# Redesigning a minibinder for a Magnetobacterium archease domain-containing protein

The target is an archease domain-containing protein from Magnetobacterium.

Target sequence: MSGYEEIDIAGDIGLKIYGSNLEELFANAAVGLYSFITDADDLRDTTSITVDVTEETTPRLLVAWLNELIYRFDVDDFIGKTVAITDIDDQHIRAELTGEPFDLQRHQRGILVKAATYHRLNIERQGQQLIATVICDV

Starting binder sequence: MLSPEEKKLYYEIYRRLDRLAAERGFNTIEAVEEALREVVAGLPPHLAAAKDEIVAEYREKFEENGPAPEEESYEIARDSAARLKEALEQ

Computed backbone of the complex, before any changes:
């Protein structure tokens, strides 16, 4: 089962994200975000970045996490292949991502994602699974 | 085009407006004006001028149509952020 689904609610594009815990949820969120940006079958691990984000609540943290990744793509063209979360709790995530800069010669252009938003933002637990909904501005 | 520093500023403006719209609702002109005033506080004067123009336009719209439905807060935040971005771009 995929760790995320792309959603379209009345023209609002976003992600439904699954995880058995916060670490898996946030990792799958990042993978889902990058799947919007590019359909990259053969990403390389030539570049590494560190992301360290703190917020007051877990839903805010998820939005901030995704917006930091959007920012890193906007300014450095960075596309993550591997997400290694080294620390996470309800208010903080530290991760190392490895991947490479987007390259028009090698990568397919996807959707321009302007932001992850608070619109319809939700994280809930159903049994042993966390489920998040994040609407993106595209 | 925005510099990296201007892009960081824009993303912070966007995030703050998006959060305020979700937490407070932008269904009245008072809510919109207060949020925009908070977001541009301490930033360059041309953003304050852009904020005044945004507020003036939404004030007219709310006077004609009444308060916005709470569901439209997202669109108002998006529009406001885009217009502040335009002000940053000159």
């Amino acid at each position: 089962m995929s760790g995320y689904e792309e959603i379209d609610i009345a023209g609002d594009i976003g992600l439904k994200i699954y995880g058995s815990n916060l670490e898996e949820l946030f990792a799958n969120a990042a993978v889902g975000l990058y799947s919007f940006i590019t359909d990259a079958d053969d990403l390389r691990d030539t570049t590494s970045i560190t992301v360290d984000v703190t917020e007051e609540t877990t839903p805010r943290l998820l939005v901030a996490w995704l917006n930091e990744l959007i920012y890193r793509f906007d300014v450095d063209d960075f596309i993550g292949k591997t997400v290694a979360i080294t620390d996470i709790d309800d208010q903080h995530i530290r991760a190392e991502l490895t991947g490479e800069p987007f390259d028009l010669q090698r990568h397919q252009r996807g959707i321009l994602v302007k932001a992850a938003t608070y619109h319809r933002l939700n994280i809930e637990r159903q049994g042993q699974q966390l489920i998040a909904t994040v609407i993106c501005d595209v | 085009m925005l510099s990296p520093e201007e892009k960081k500023l824009y993303y912070e403006i966007y995030r703050r407006l998006d959060r305020l719209a979700a937490e407070r609702g932008f269904n009245t002109i008072e809510a919109v004006e207060e949020a925009l005033r908070e977001v541009v506080a301490g930033l360059p004067p041309h953003l304050a001028a852009a904020k005044d123009e945004i507020v003036a336009e939404y004030r007219e719209k709310f006077e004609e149509n009444g308060p916005a439905p709470e569901e439209e807060s997202y669109e108002i935040a998006r529009d406001s952020a885009a217009r502040l971005k335009e002000a940053l771009e000159q």

All structures here are computer models, and every binding outcome is predicted from them rather than measured.

## Round 1: Tyr11His/Ala22Val

Both changes sit in the binder's first helix. Tyr11 lies against the target's Tyr71 and Asp74 and hydrogen-bonds to the latter, while Ala22 touches target Tyr118.

The pair outperforms the starting design in silico and is carried forward. His11 keeps the Tyr71 contact and the hydrogen bond, and Val22 still meets Tyr118. Binder Lys7 gains contacts with target Val75 and the Asp74 backbone. The smaller ring may let the helix settle closer, though neither change is tested alone.

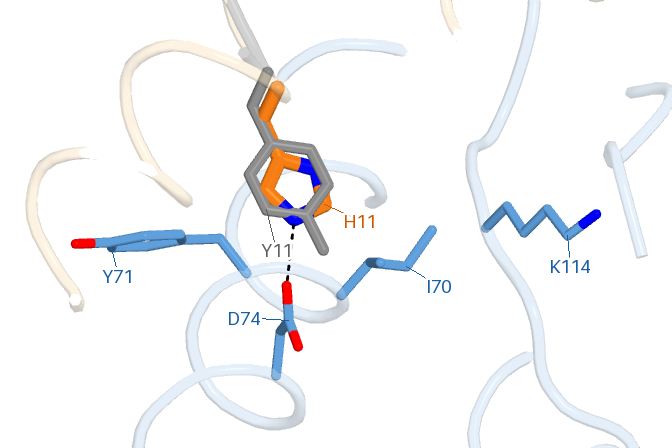
Tyr11His beside target Ile70, Tyr71, Asp74 and Lys114, with the old side chain gray, the new one orange and target residues blue. In every panel, a dashed line is a polar contact in that particular model; the text counts only contacts that most of the models share.

## Round 2: Glu70Asp

Glu70, in the binder's fourth helix, has no steady contact with the target.

Shortening it makes predicted binding far weaker, and the complex can no longer be modeled with confidence. Contacts don't explain this, though aspartate's lower helix propensity could matter.

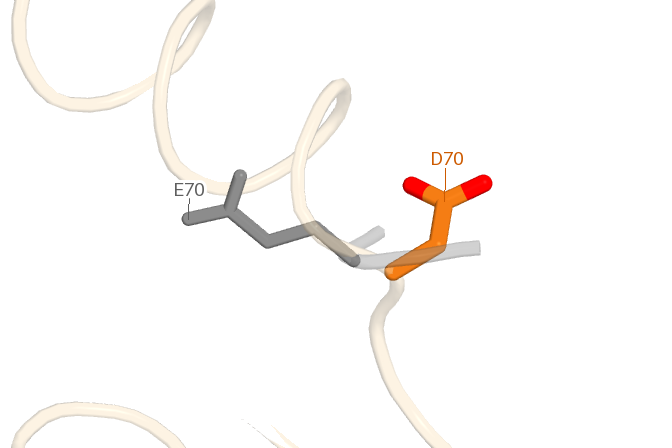
Glu70Asp overlaid on the earlier pose, with no target residue nearby.

## Round 3: Asp18Gln

In helix 1, Asp18 rests against the target's loop residues Thr117 and Tyr118 and hydrogen-bonds to the Tyr118 backbone.

This variant scores far below the best design so far, with no reliable placement on the target. Glutamine is longer and neutral, so it may fit poorly where a short carboxylate meets the backbone.

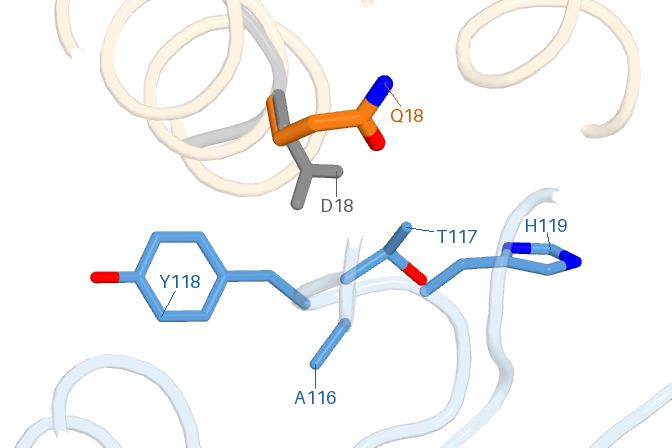
Asp18Gln overlaid on the earlier pose, beside target Thr117 and Tyr118.

## Round 4: Lys8Met/Tyr74His

Lys8 in helix 1 touches target Tyr71. The binder's Tyr74, in helix 4, leans on target Thr117 and His119.

Predicted affinity is much lower. Both new residues keep the same partners, so the contacts give no clear cause. Histidine may cover the loop less fully, but either change could be responsible.

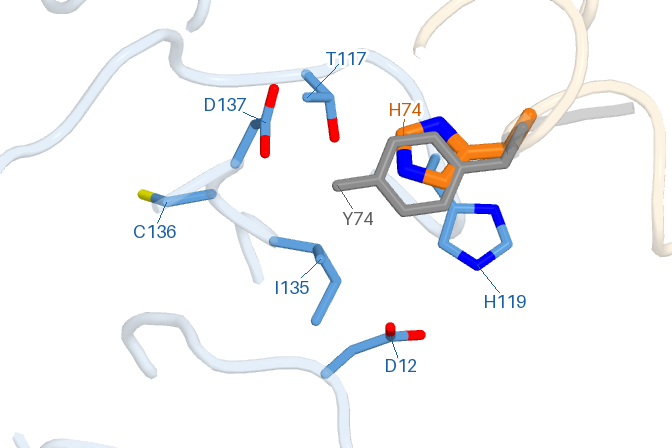
Tyr74His near target Asp12, Thr117, His119 and Ile135.

## Round 5: Val22Ser

The binder's Val22, introduced in round 1, sits against target Tyr118.

Serine makes a better predicted binder and is kept. It still touches Tyr118, while binder Arg15 picks up a salt bridge to target Glu68 and a hydrogen bond to the Asn67 backbone. A small polar side chain may sit more comfortably here than branched valine.

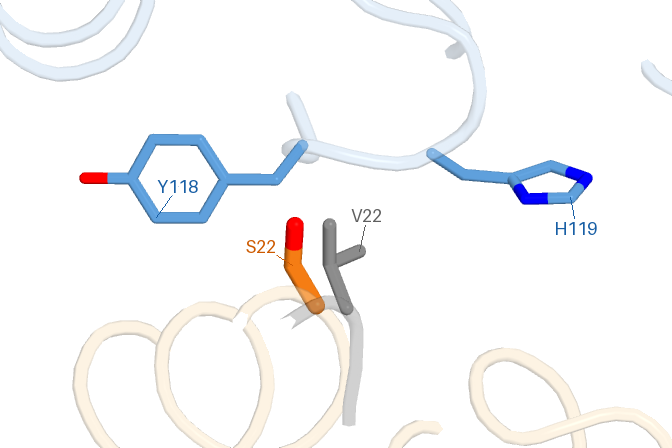
Val22Ser beside target Tyr118 and His119.

## Round 6: Phe26Leu

Phe26 lies in the binder loop after helix 1 and makes no lasting target contact.

The variant underperforms the best design so far in silico. Leucine doesn't reach the target either, but binder Arg15 loses its links to Asn67 and Glu68. Any effect is probably indirect, perhaps through the binder's own packing.

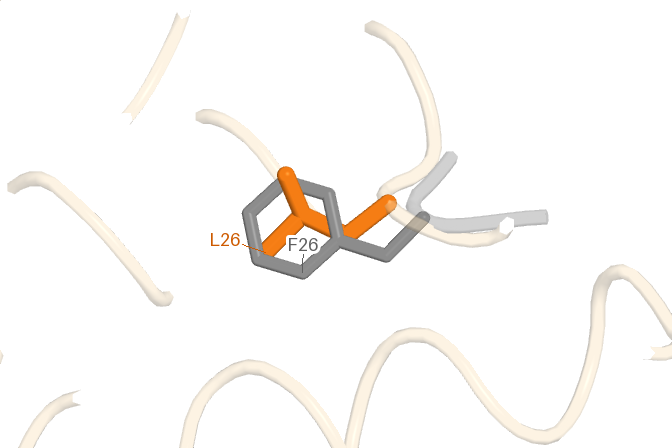
Phe26Leu, with no target residue close enough to show.

## Round 7: Arg19Met

At this stage, Arg19 in helix 1 forms salt bridges with target Glu55 and Glu56. It also lies against Tyr118 and the like-charged Arg60.

With methionine, predicted binding is weaker. The Arg60 and Tyr118 contacts survive, but both salt bridges go, as do binder Arg15's links to Asn67 and Glu68. Pairing with the acidic loop seems to outweigh any repulsion from Arg60.

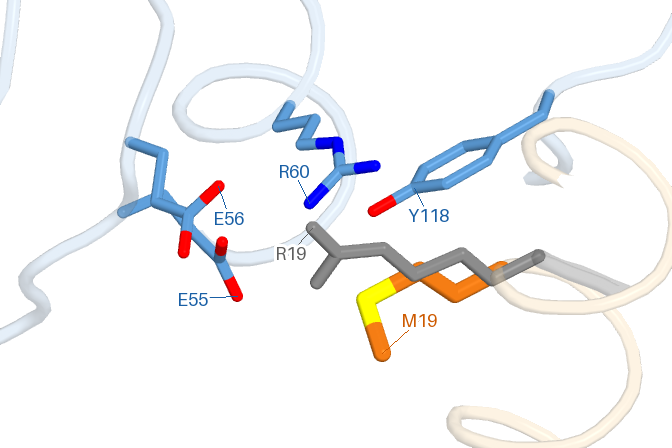
Arg19Met among target Glu55, Glu56, Arg60 and Tyr118.

## Round 8: Lys7Pro/Asp18Glu

Binder Lys7 touches target Val75 and holds Asp74 through a salt bridge and a hydrogen bond to its backbone. Asp18 bonds to the target's Tyr118 backbone.

The result is a far poorer predicted binder whose position on the target is uncertain. Proline removes the charge and can disrupt a helix, while glutamate keeps its charge but may overreach. Their effects can't be separated.

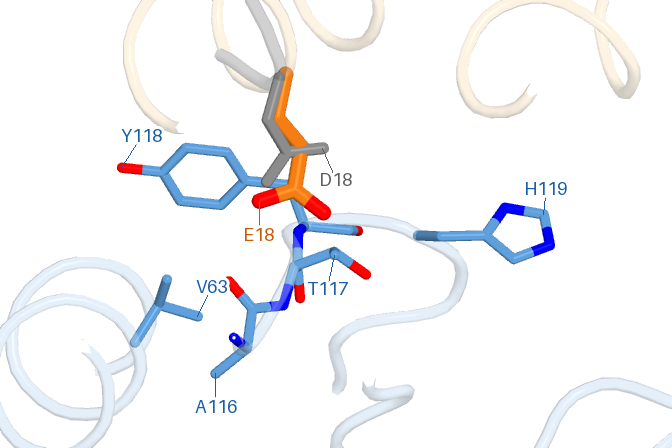
Asp18Glu overlaid on the earlier pose, near target Val63, Thr117 and Tyr118.

## Round 9: Tyr14Lys/Glu72Leu

Tyr14 in helix 1 contacts Ala115 and Asp137 on the target's strands, hydrogen-bonding to Asp137. Glu72 in helix 4 has no steady partner on the target.

The pair scores far below the best design so far and yields no trustworthy complex. Lysine could in principle pair with Asp137, but it lacks tyrosine's flat packing surface. Glu72Leu may also contribute.

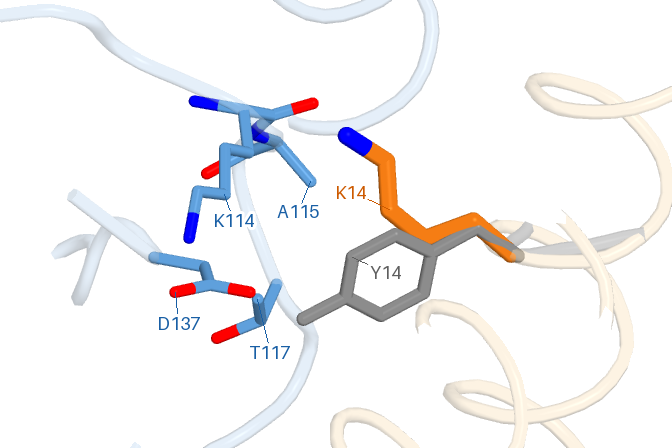
Tyr14Lys overlaid on the earlier pose, near target Lys114, Ala115, Thr117 and Asp137.

## Round 10: Tyr14Phe/Glu23Arg

Binder Tyr14 hydrogen-bonds to target Asp137 through its hydroxyl. Farther along helix 1, Glu23 forms a salt bridge with target Arg60.

Predicted affinity ends up much lower. Phe14 touches Ala115 and Thr117 but cannot make the hydrogen bond, and Arg23 puts a positive charge beside Arg60. Binder Arg15 also loses its polar links to Asn67 and Glu68. Either change could plausibly account for the drop.

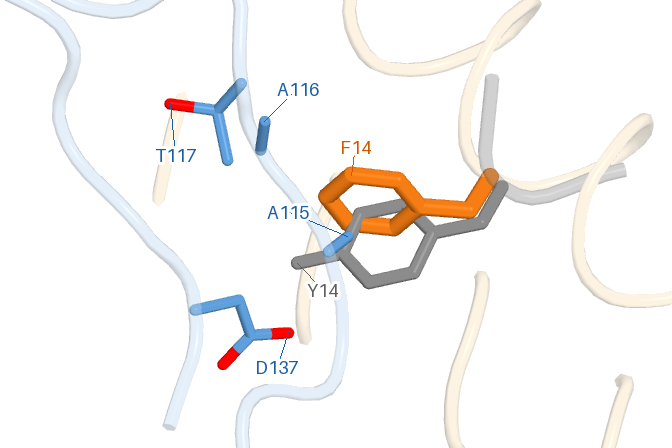
Tyr14Phe near target Ala115, Thr117 and Asp137.

## Round 11: Arg78Lys

Arg78 in helix 4 lies against target Asp137 and forms a salt bridge with it.

Lysine scores about level with arginine and is not adopted. It still touches Asp137 but bridges to target Asp12 instead, and binder Tyr74 gains a hydrogen bond to Asp12. This acidic patch appears to accept either positive side chain.

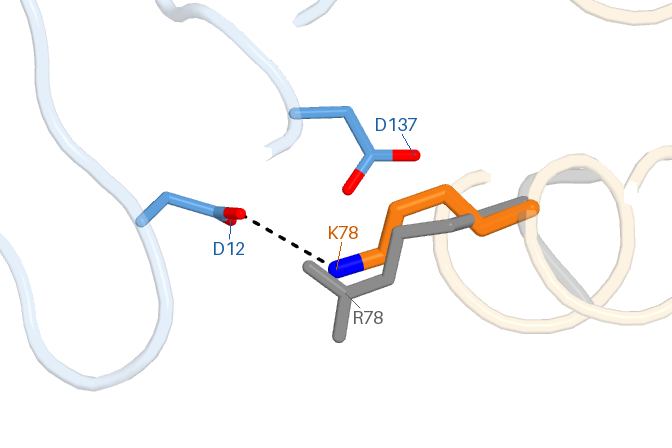
Arg78Lys with target Asp12 and Asp137.

## Round 12: Lys7Leu/Tyr74His

Binder Lys7 pairs with target Asp74 and touches Val75, while binder Tyr74 covers Thr117 and His119.

In silico, the combination underperforms by a wide margin. Leu7 touches Tyr71, Asp74 and Val75, and binder Pro4 gains contacts, but lysine's polar bonds are gone. His74 loses Thr117, and binder Arg15 lets go of Asn67 and Glu68. Tyr74His is shared with round 4, which makes it a suspect, though it is never tested alone.

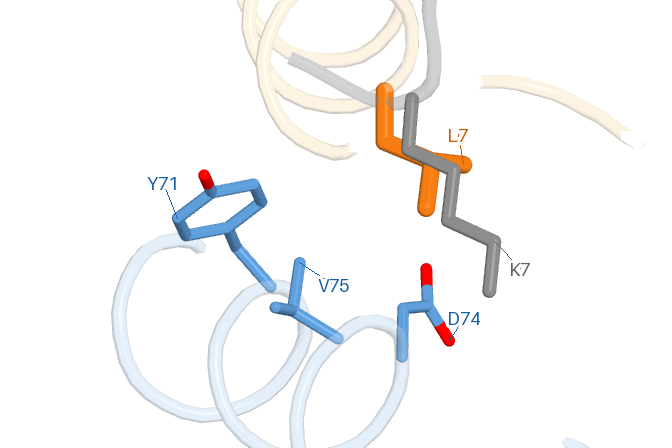
Lys7Leu beside target Tyr71, Asp74 and Val75.

## Round 13: Asn65Glu

Asn65, in the binder's third helix, makes no consistent target contact.

Predicted binding is essentially unchanged, and asparagine stays. Glutamate finds no partner either, so the added charge probably sits too far away to matter.

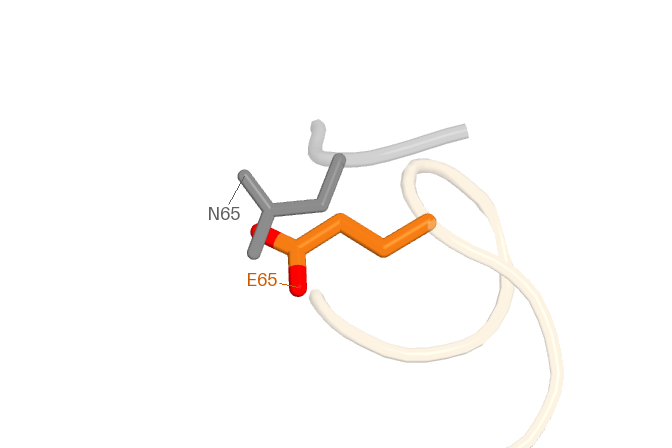
Asn65Glu, with no target residue in range.

## Round 14: Ala77Met

Ala77 sits in helix 4 between binder Tyr74 and Arg78, without a steady target contact of its own.

Methionine scores above the best design so far and is carried forward. It doesn't engage the target itself, but binder His11 now touches Ile70, Tyr14 touches Thr117, and Tyr74 touches Asp12. The larger side chain may fill space within the binder and adjust how helices 1 and 4 meet the target.

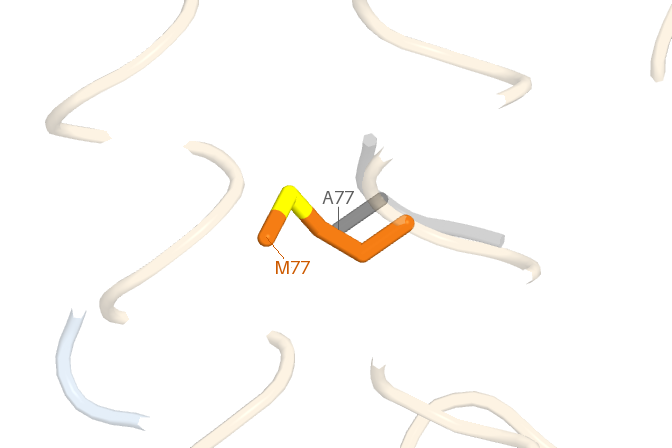
Ala77Met, with no target residue near enough to draw.

## Round 15: Asp18Met

Binder Asp18 still lies against target Thr117 and Tyr118, bonded to the Tyr118 backbone.

Methionine gives a far poorer predicted binder, with no dependable binding position. A long nonpolar side chain probably leaves that backbone without a good hydrogen-bond partner.

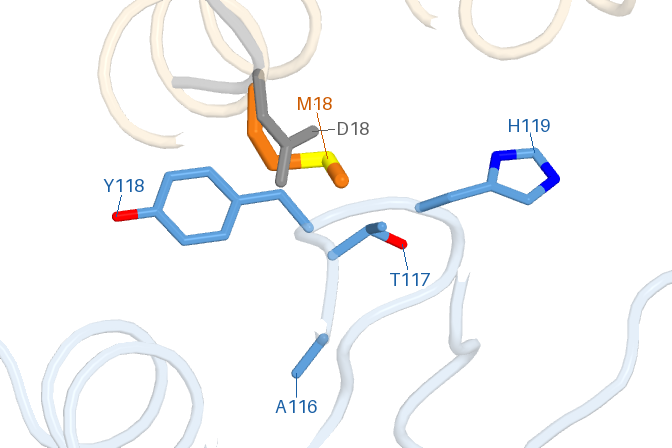
Asp18Met overlaid on the earlier pose, beside target Thr117, Tyr118 and His119.

## Round 16: Asp18Gly

This change removes the binder side chain that touches target Thr117 and bonds to Tyr118.

Predicted binding is far weaker, and the modeled complex is again unreliable. Glycine can loosen a helix, but larger replacements fare badly too, which points to aspartate's particular reach and charge.

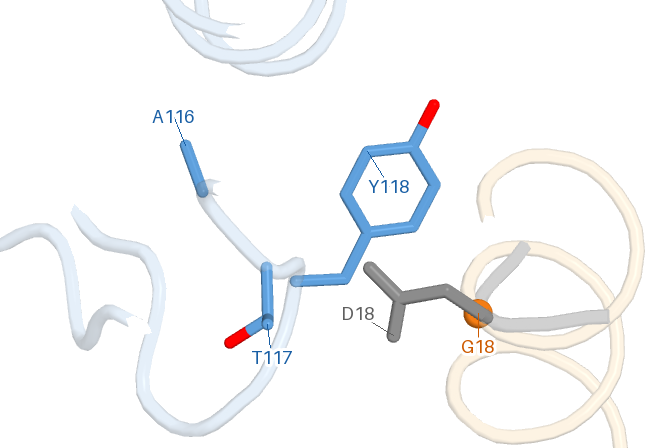
Asp18Gly overlaid on the earlier pose, beside target Ala116, Thr117 and Tyr118.

## The final design

The overall best comes from round 14 and carries Tyr11His/Ala22Ser/Ala77Met relative to the start. Its predicted affinity is far higher than the starting design's, and its interface is modeled with confidence.

Final binder sequence: MLSPEEKKLYHEIYRRLDRLASERGFNTIEAVEEALREVVAGLPPHLAAAKDEIVAEYREKFEENGPAPEEESYEIMRDSAARLKEALEQ

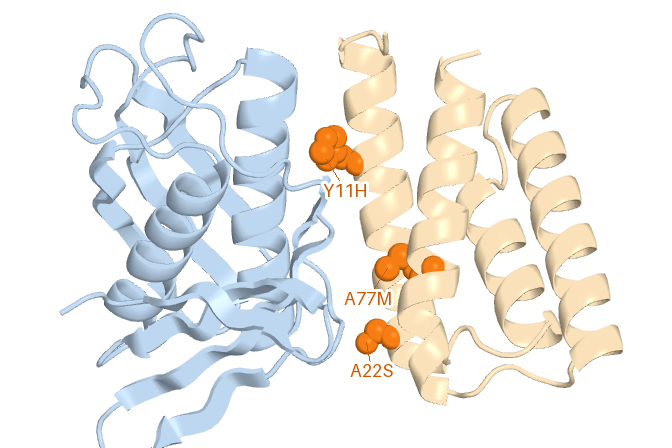
The final complex, with the target pale blue, the binder pale orange and the changed side chains as orange spheres.

## What this target wants

The predictions favor a binder that presents helices 1 and 4, with aspartate at position 18 meeting the target's Tyr118 backbone. Every variant that replaces it fares far worse.

They also favor matched charges: binder Lys7 with target Asp74, Arg19 with Glu55 and Glu56, Glu23 with Arg60, and arginine or lysine at 78 near Asp137 and Asp12. Binder Tyr14 offers a ring and a hydroxyl to the Ala115 and Asp137 patch, and Tyr74 covers Thr117 and His119. The evidence for positions 7, 14, 23 and 74 comes only from paired changes. Binder Arg15's contacts are absent from the final model, so they look dispensable.

Histidine at binder position 11 suits target Tyr71 and Asp74, serine is preferred to valine at 22, and methionine at 77 seems to help indirectly. The models argue against trading salt bridges for nonpolar contact, and against treating residues outside the interface as free to change: even the conservative Phe26Leu and Glu70Asp weaken predicted binding.